The binder covers a mixed surface on the target, a DUF5753 domain-containing protein from Streptomyces (possibly just one domain of it). Two target strands leave room for a third between them, and greasy side chains sit nearby with charged ones at the rim. The binder is a 63-residue minibinder: one helix, a loop, a strand, then a second helix.

Target sequence: MLVPGLLQTEAYARALTRATLPFAPEEEIEQHVRARLERQRLLADPTTPQLWAVIHEAVLRIPMGGPAVMAEQLLHIAELGRTHRTMVQVLPFESAAQAVLNGMASGMTFKDAPPVTYTEGAGTGQLIDEPSLVEQNQKSYDLVRAAALTPAASLTLLESAAEDYKRR

Starting binder sequence: MESWFKSKEERRDFLMFLLIMLVLAPDGKDKDNRGSILNFELSTEFAFKRFKRFKKYIKRLNQ

Backbone model:
């Protein structure tokens, strides 16, 4: 349960890269971090599409890179959630059964075309546009989003969790 | 979505591009998004413009 790559700060991405490559020299770590940040910039230019993110509470509770890195990371997510292009919700542990029962299927909605949905096969993910599967995943997504905290409560939880990390 | 493309190969490349945009991981070994649902709303015009930029990026890496 990790912060999605698009939402990662540089410090979080570095901590994750070090955890993934525990024996790599620092120059290799820096190269991976730079490449991730470049992909973020490539995809996040000023006409960024509207994003709705539902984040499992477990993501907030795994202290990747330690308290200071996590505090910065959670505040960054909260700041993004205040923008008009991004909506952020947290799925709390008390409601996490909805994620298990309905799945956590990401997707893309097009203004002028049928949507696509993410599915995981045996080893890789893929995007599909089969109408009945897309509709089923949309219903599942709606149920998970309805079980999540409101956007306002979610921002409060993110900031509270960041404050907790700062006191460590 | 098959009618958007001249070939099955181009359709596959476009879907792979959208997947990379969604998960920000070219090989998918590290699935950062497992604890999250990301849903984007965009136009097909935006998606195709980014696909063209992405293809140029990949072409540069193969030089």
């Amino acid at each position: 349960m990790l912060v999605p790559g698009l939402l990662q700060t540089e410090a979080y991405a570095r901590a994750l890269t070090r955890a993934t490559l525990p024996f790599a020299p620092e120059e290799e770590i820096e190269q991976h971090v730079r490449a991730r940040l470049e992909r973020q910039r490539l995809l996040a230019d000023p006409t960024t599409p509207q994003l709705w993110a539902v984040i499992h509470e477990a993501v907030l509770r795994i202290p990747m890179g330690g308290p200071a890195v996590m505090a910065e990371q959670l505040l960054h997510i909260a700041e993004l959630g205040r923008t008009h292009r991004t909506m952020v919700q947290v799925l709390p542990f008390e409601s996490a059964a909805q994620a298990v029962l309905n799945g956590m299927a990401s997707g893309m909605t097009f203004k002028d075309a049928p949507p696509v949905t993410y599915t995981e096969g045996a080893g890789t993910g893929q995007l599909i546009d089969e109408p009945s599967l897309v509709e089923q995943n949309q219903k599942s997504y709606d149920l998970v989003r309805a079980a999540a905290l409101t956007p306002a409560a979610s921002l409060t939880l993110l900031e509270s969790a960041a404050e907790d990390y700062k006191r460590r | 979505m098959e009618s958007w493309f001249k070939s099955k190969e181009e359709r596959r490349d476009f879907l792979m591009f959208l997947l990379i945009m969604l998960v920000l991981a070219p090989d998918g070994k590290d699935k950062d998004n497992r604890g999250s649902i990301l849903n984007f709303e965009l136009s097909t015009e935006f998606a195709f413009k980014r696909f063209k930029r992405f293809k140029k990026y990949i072409k540069r890496l193969n030089q």

In the starting model, the binder's strand, residues 36 to 42, filled that gap. Its backbone paired with the target strand at Q50, W52 and V54 on one side and with the strand at G107 and T109 on the other. The binder's first helix lay over the target's M108, Y118 and L127, while R50 and R53 of its second helix formed salt bridges with the target's D45.

The structures here are computed models, and every effect on binding is likewise a computational estimate, drawn from how a structure prediction model judged the interface; nothing was measured. Whether any of these designs really binds is unknown. Each candidate was compared with the best design so far, here called the template, which at first was the starting design.

## A25G

The A25G swap yielded a binder predicted to grip the target more firmly than the template, so it became the new template. Residue 25 sits in the loop just after the binder's first helix. The alanine had no steady contact, and the glycine only brushed the target's R39. The larger change was a shift in pose: the binder's M1 settled against the target's F110 and A113, and L15 reached V116, while L18 and M21 gave up some contacts. Glycine's flexibility may have let the chain resettle.

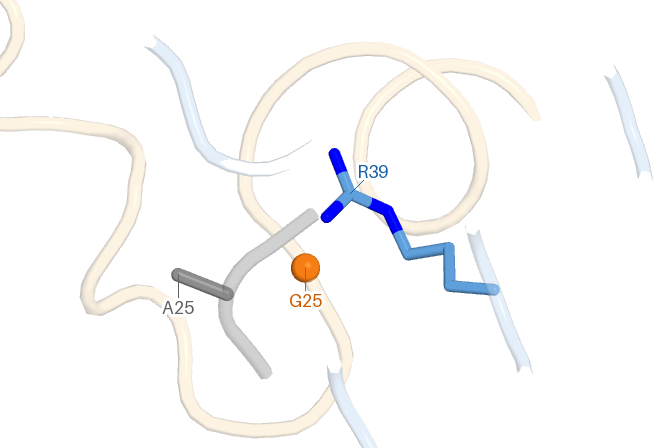
Close-up of A25G, with the old side chain in gray, the new one in orange and the target's R39 in blue. These views use one predicted model apiece and draw its polar contacts as dashes; the text follows the consensus of the predictions, so the two can differ.

## R12N with K31N

For the binder in complex with the target, the paired R12N and K31N swaps were predicted to be an affinity-neutral change, and the template stayed. On the first helix, the R12 side chain had hydrogen-bonded to the backbone of the target's L127 and lain against that residue; N12 had no steady contact. In the loop, K31 had only grazed the target's Y118 and E120, and N31 grazed P4 and S106 instead. Asparagine is shorter than either original residue, which probably explains the lost reach at position 12, but the pair showed no predicted cost.

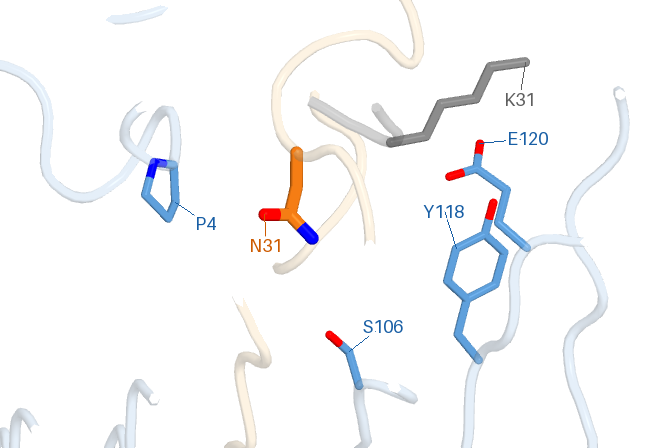
Close-up of K31N beside the target's P4, S106, Y118 and E120.

## L22S with N39E

Predicted binding affinity following L22S and N39E turned out lower, and the template was kept. On the first helix, L22 had rested on the target's M108 and made a backbone hydrogen bond to R39; S22 kept only faint contact with M108 and S106. In the strand, E39 preserved the backbone pairing with W52 and added a salt bridge with the target's R145, replacing N39's contacts with G107 and Y141. The pose also moved, and the binder's D30 lost its salt bridge with R39. Serine is small and polar, a weak match for M108, but the pair leaves the blame unassigned.

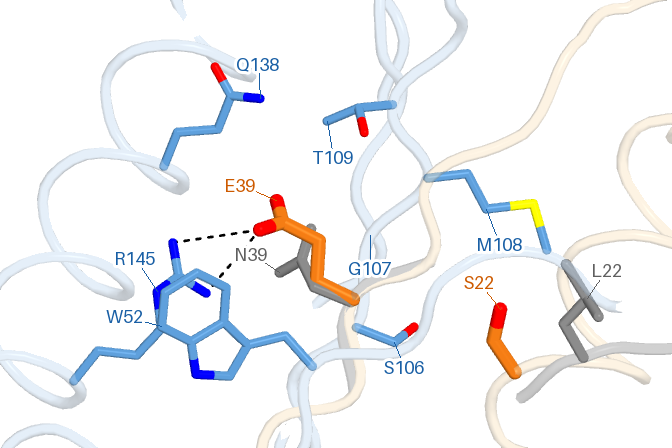
Close-up of N39E and L22S with the target's W52, S106, G107, M108, T109, Q138 and R145.

## D27P

From what the model said, D27P likely diminished binding, so the template did not change. D27 lies in the loop between the binder's first helix and its strand, where it only lightly touched the target's H32. With proline there, the model did not settle on a pose reliable enough to read contacts from. Proline is rigid and uncharged, so it may have suited this loop poorly, though so slight an original contact explains little.

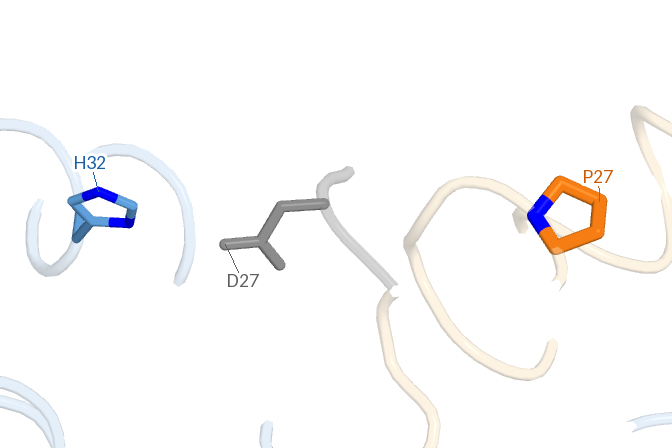
Close-up of D27P, laid onto the earlier design's pose, near the target's H32.

## R11Y with L18F

Our model suggested that R11Y and L18F together hindered recognition of the target; the template stayed in place. Both positions are on the first helix. R11 had formed a salt bridge with the target's D129, and L18 had nestled against M108 and F110. The predicted pose of the double variant was too uncertain to show what replaced those contacts. Tyrosine carries no positive charge to pair with D129, which may have mattered, but the larger F18 could equally have been at fault.

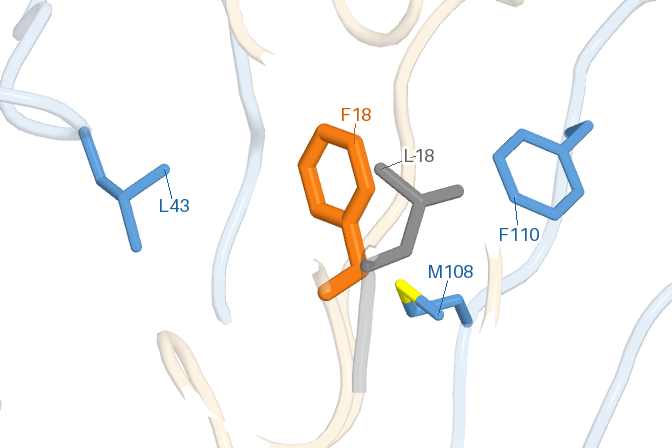
Close-up of L18F with the target's L43, M108 and F110.

## L19A with N33E

With L19A and N33E, the binder was expected to bind less tightly, and the template was retained. L19, on the first helix, had covered the target's Y118 and L127; A19 still met Y118 but no longer L127. In the loop, N33 had no steady contact, and E33 merely skimmed the target's E120. The pose shifted as well, with contacts traded along the first helix and M1 leaving F110 and A113. Alanine's smaller greasy surface is a plausible reason, but N33E was not tested apart from it.

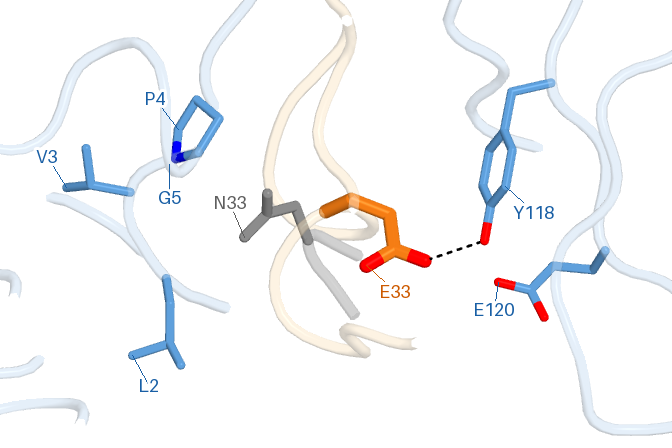
Close-up of N33E beside the target's L2, V3, P4, G5, Y118 and E120.

## S36R

The S36R swap yielded a binder predicted to grip the target far less firmly than the template, which was therefore kept. S36 opens the binder's strand, and its small side chain had sat against the target's P4 and I55. With arginine, the model gave no dependable pose. The likely problem is a long, charged side chain placed where a small one had met two nonpolar residues.

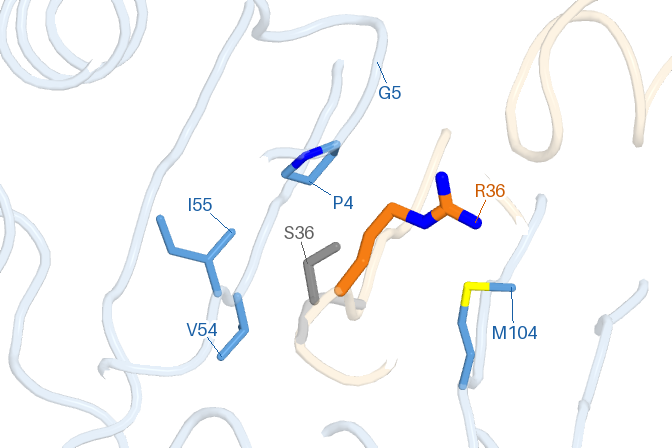
Close-up of S36R with the target's P4, G5, V54, I55 and M104.

## M21R with L22E

For the binder in complex with the target, M21R and L22E together were predicted to be a strongly affinity-reducing change, and the template stood. These neighbors lie near the end of the first helix, and both had made backbone hydrogen bonds to the target's R39. M21 had also touched the target's L42, and L22 its M108. The variant's pose could not be trusted, so its new contacts are unknown. Putting charge beside nonpolar L42 and M108 probably hurt, but the two swaps cannot be separated.

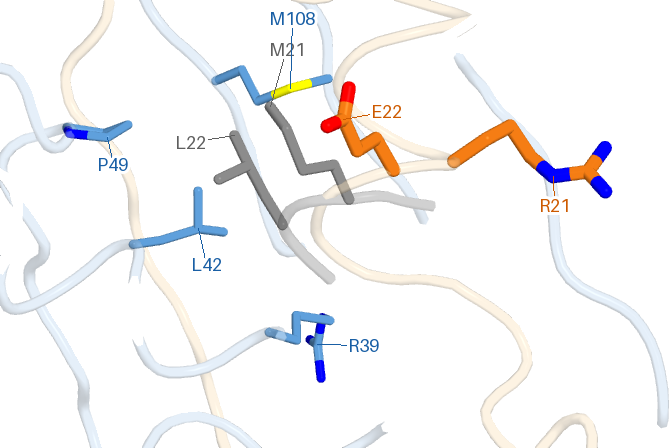
Close-up of L22E and M21R, laid onto the earlier design's pose, with the target's R39, L42, P49 and M108.

## M21A

Predicted binding affinity following M21A turned out about unchanged, so the template carried on as before. The alanine gave up M21's contact with the target's L42 but kept the backbone hydrogen bond to R39. Elsewhere, the binder's F14 gained contact with F110, and F40 gained contact with M108. The methionine side chain therefore seems dispensable here, perhaps because the hydrogen bond comes from the backbone.

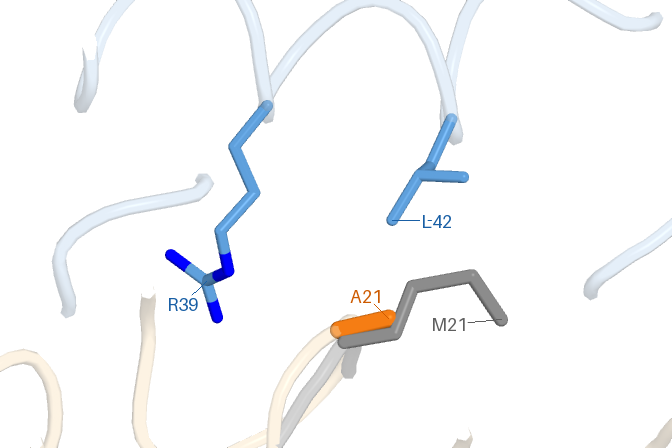
Close-up of M21A with the target's R39 and L42.

## L38Y

From what the model said, L38Y likely diminished binding by a wide margin, and the template was left alone. L38 sits within the binder's strand. Its side chain had lain among the target's P4, L51 and A53, while its backbone hydrogen-bonded to S106 and paired with G107. No trustworthy pose emerged for the tyrosine. A bulkier side chain with a polar hydroxyl was probably a poor replacement for leucine among those nonpolar residues.

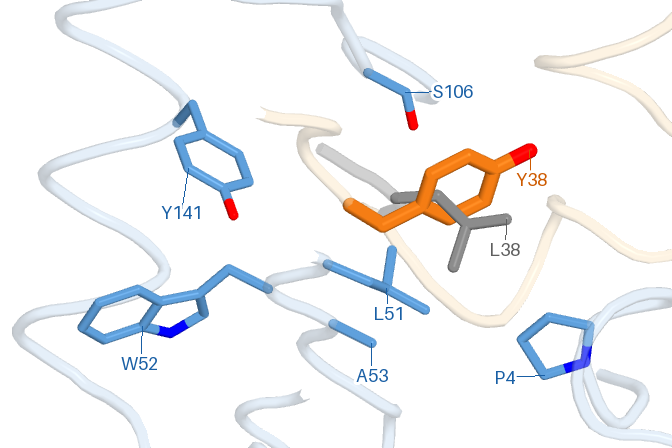
Close-up of L38Y with the target's P4, L51, W52, A53, S106 and Y141.

## S36A

Our model suggested that S36A did not noticeably affect recognition of the target, and the template remained. A36 met the same target residues as the serine, P4 and I55. Other contacts were exchanged: M1 left F110 and A113, and L15 left V116, while L18 gained L127, M21 gained M108 and L22 gained G107. Serine and alanine are both small and uncharged, which fits the even result.

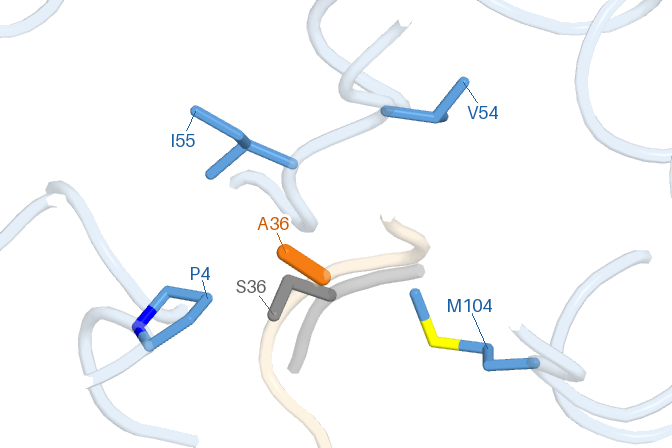
Close-up of S36A with the target's P4, V54, I55 and M104.

## V23T with L24I

With V23T and L24I, the binder was expected to bind less tightly, and the template was kept. These residues finish the first helix. V23 had only skimmed the target's R39, S106 and Y118, whereas T23 sat firmly against Y118. L24 had been the one resting on Y118, and I24 lost that contact. The pose shifted too, with gains around the binder's strand and second helix and losses at M1 and L15. This mixed exchange does not explain the result, nor does it show which swap mattered.

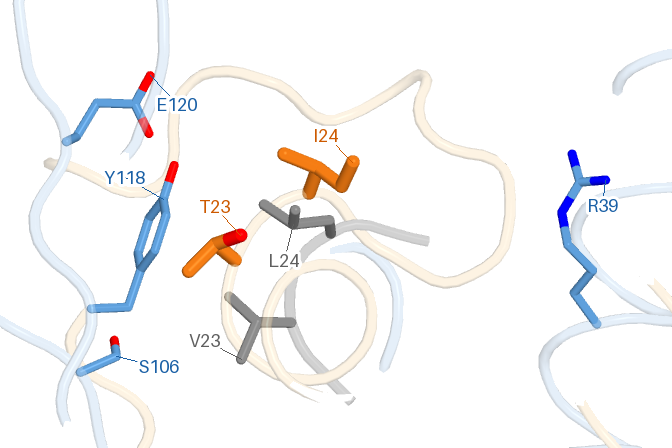
Close-up of L24I and V23T with the target's R39, S106, Y118 and E120.

## M21Y with L42Y

The M21Y and L42Y pair yielded a binder predicted to grip the target much less firmly than the template, which stayed as it was. The binder's L42, at the end of its strand, had pressed against the target's P49 and F110 while its backbone paired with T109. M21 had touched the target's own L42. The model offered no pose firm enough to interpret. Two larger side chains may have been hard to fit, but their effects were not separated.

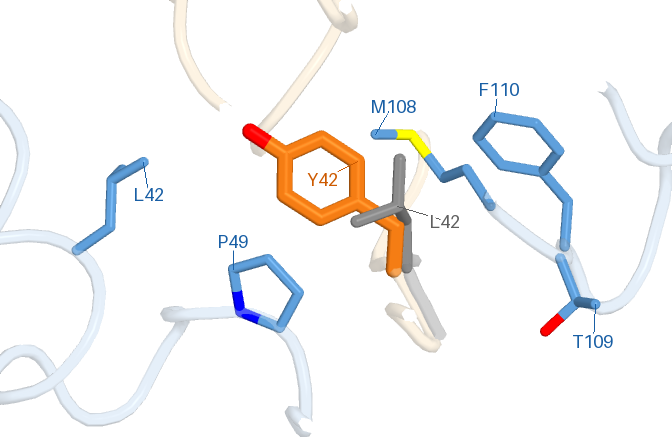
Close-up of the binder's L42Y with the target's L42, P49, M108, T109 and F110.

## G35N with N39Y

For the binder in complex with the target, G35N and N39Y were together predicted to be an affinity-reducing change, so the template held its place. N35, just before the strand, kept the backbone pairing with H56 and added contact with the target's M1. Y39 kept its pairing with W52 and touched S106, G107, Q138 and Y141, more than the asparagine had. The contacts do not explain this outcome: both positions gained neighbors, yet the prediction worsened.

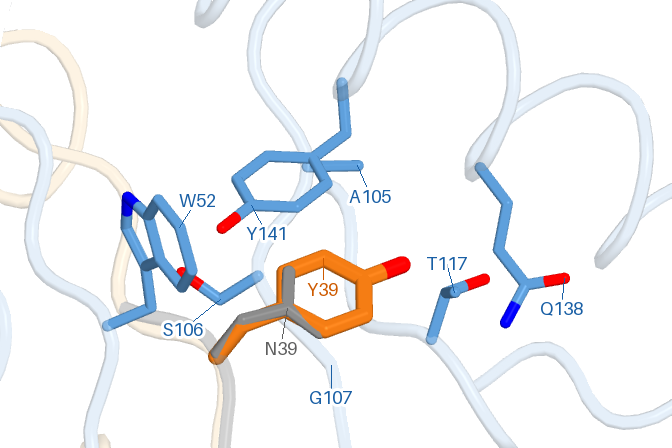
Close-up of N39Y with the target's W52, A105, S106, G107, T117, Q138 and Y141.

## P26W

Predicted binding affinity following P26W turned out lower, and the template was not replaced. P26, in the loop after the first helix, had barely met the target's R39; the tryptophan lay firmly against it. The pose shifted, costing M1 and L15 their contacts while L18 and M21 gained some. The same M1 and L15 losses came with S36A at no predicted cost, so they do not account for this result.

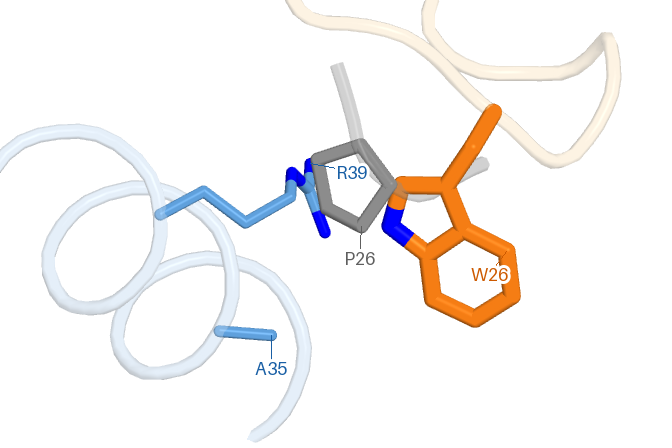
Close-up of P26W with the target's A35 and R39.

## M21Q with N39E

From what the model said, M21Q and N39E together likely enhanced binding by a large margin, and both swaps entered the template. Q21 kept the backbone hydrogen bond to R39 but left the target's L42. E39 kept its pairing with W52 and its contact with G107, and exchanged Y141 for a salt bridge with R145. At the binder's start, M1 gained a backbone hydrogen bond to D112, and E2 reached A113 and P114. Opposite charges at E39 and R145 may have helped, but the same salt bridge appeared in the weaker L22S pair, so it was not sufficient alone.

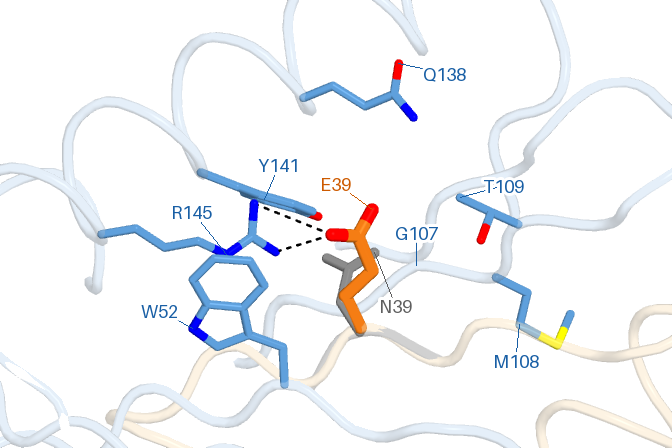
Close-up of N39E with the target's W52, G107, M108, T109, Q138, Y141 and R145.

## K31Y with I37S

Our model suggested that K31Y and I37S together enhanced recognition of the target, and both were carried forward. K31 had only brushed the target's L2. Y31 hydrogen-bonded to S106 and lay against Y118 and E120. In the strand, S37 kept the backbone pairing with V54 and the contact with Y141, gave up L101 and V144, and gained M104 plus a side-chain hydrogen bond to the backbone of A105. Nearby, D30 paired with G5. Tyrosine's combination of an aromatic ring and a hydroxyl probably suited its mixed surroundings, but the pair was not split.

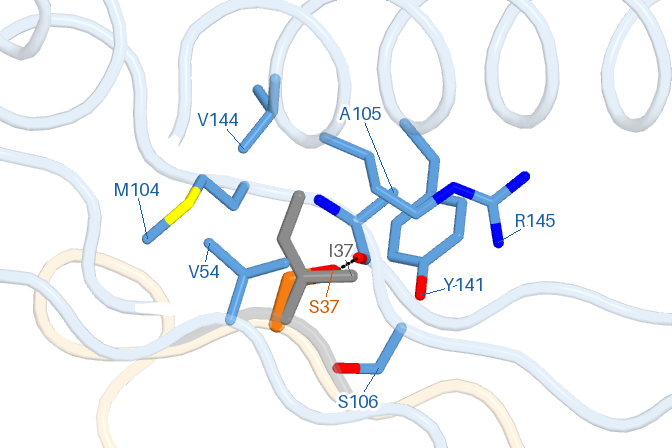
Close-up of I37S with the target's V54, M104, A105, S106, Y141, V144 and R145.

## S37Q with E39Q

With S37Q and E39Q, the binder was expected to bind about as tightly, so the template was unchanged. Q37 kept the pairing with V54 and spread over V54, M104, Y141 and V144, its side chain hydrogen-bonding to the backbone of Y141 instead of A105. Q39 repeated E39's contacts: pairing with W52 and touching G107 and Y141. By this point the template's E39 no longer showed its salt bridge with R145, which may be why losing the charge carried no clear penalty.

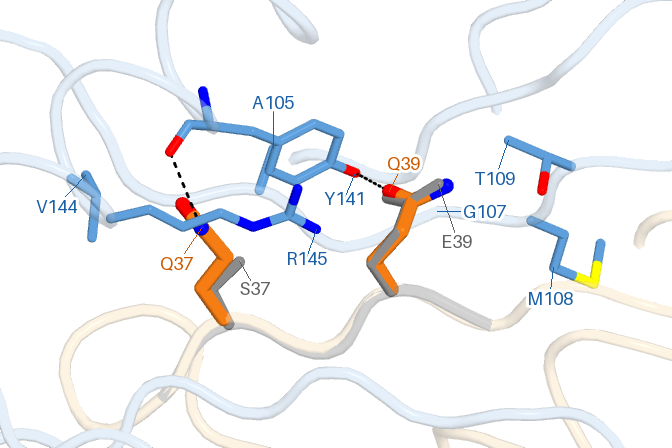
Close-up of S37Q and E39Q with the target's A105, G107, M108, T109, Y141, V144 and R145.

## E41S

The E41S swap yielded a binder predicted to grip the target about as firmly as the template, which was kept. Residue 41 is near the end of the binder's strand, and its backbone paired with the target's Q50 before and after. The serine added a hydrogen bond to T109. One small polar contact apparently did not shift the prediction, and the glutamate's charge does not seem to be needed here.

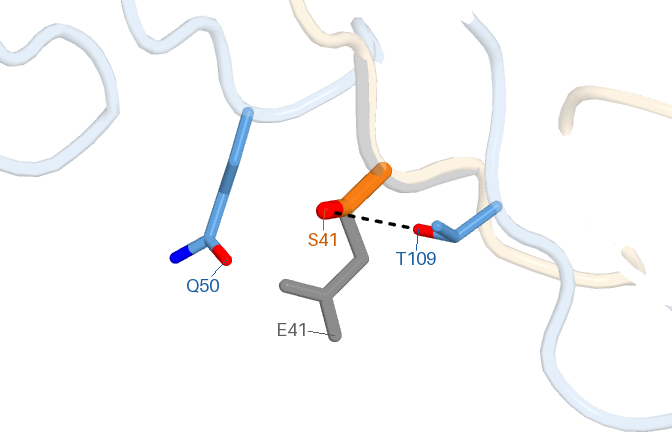
Close-up of E41S with the target's Q50 and T109.

## The overall best

The best design was the one carrying A25G, M21Q, N39E, K31Y and I37S. It was predicted to bind far better than the starting design, with a confidently modelled interface.

Final binder sequence: MESWFKSKEERRDFLMFLLIQLVLGPDGKDYDNRGSSLEFELSTEFAFKRFKRFKKYIKRLNQ

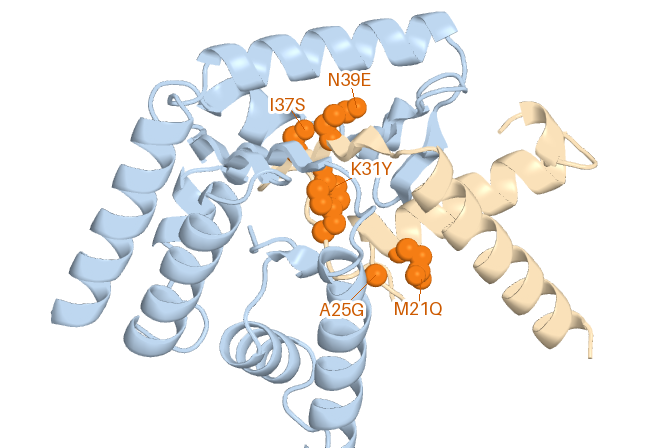
The whole final complex, with the target in pale blue, the binder in pale orange and the side chains that differ from the start as orange spheres.

## What this target wants from a binder

The predictions favor a strand that fills the gap between the target's two strands, with backbone pairing on both sides. Within it, position 38 wants leucine against P4, L51 and A53; tyrosine there was heavily penalized. Position 36 wants something small, since serine and alanine scored alike and arginine fared far worse. Position 42 also looks best as leucine, though its tyrosine was only tried alongside M21Y.

The other face of the strand accepts polar residues. Serine and glutamine seemed interchangeable at 37, as did glutamate and glutamine at 39, though those two positions were changed together. Glutamate at 39 can reach R145, but that salt bridge was not present in every favorable model. Tyrosine at 39 came only with G35N, in a weaker candidate. Position 41 tolerated either glutamate or serine.

On the first helix, leucines at 18, 19 and 22 cover the target's M108, F110 and Y118. Replacing any of them came with weaker predictions, always alongside a second swap. Position 21 needs no greasy side chain: alanine was neutral and glutamine was part of a strong gain, while arginine and tyrosine appeared only in poor pairs. Arginine at 11 can pair with D129 and is probably worth keeping.

In the connecting loop, the predictions favor glycine at 25, and the original proline at 26 and aspartate at 27. Tyrosine at 31 looks useful beside S106, Y118 and E120, though it arrived together with I37S. What to avoid, above all, is charge or bulk where the strand and first helix meet the target's nonpolar residues. Extra contacts are not a reliable guide by themselves, as P26W and the G35N pair both showed.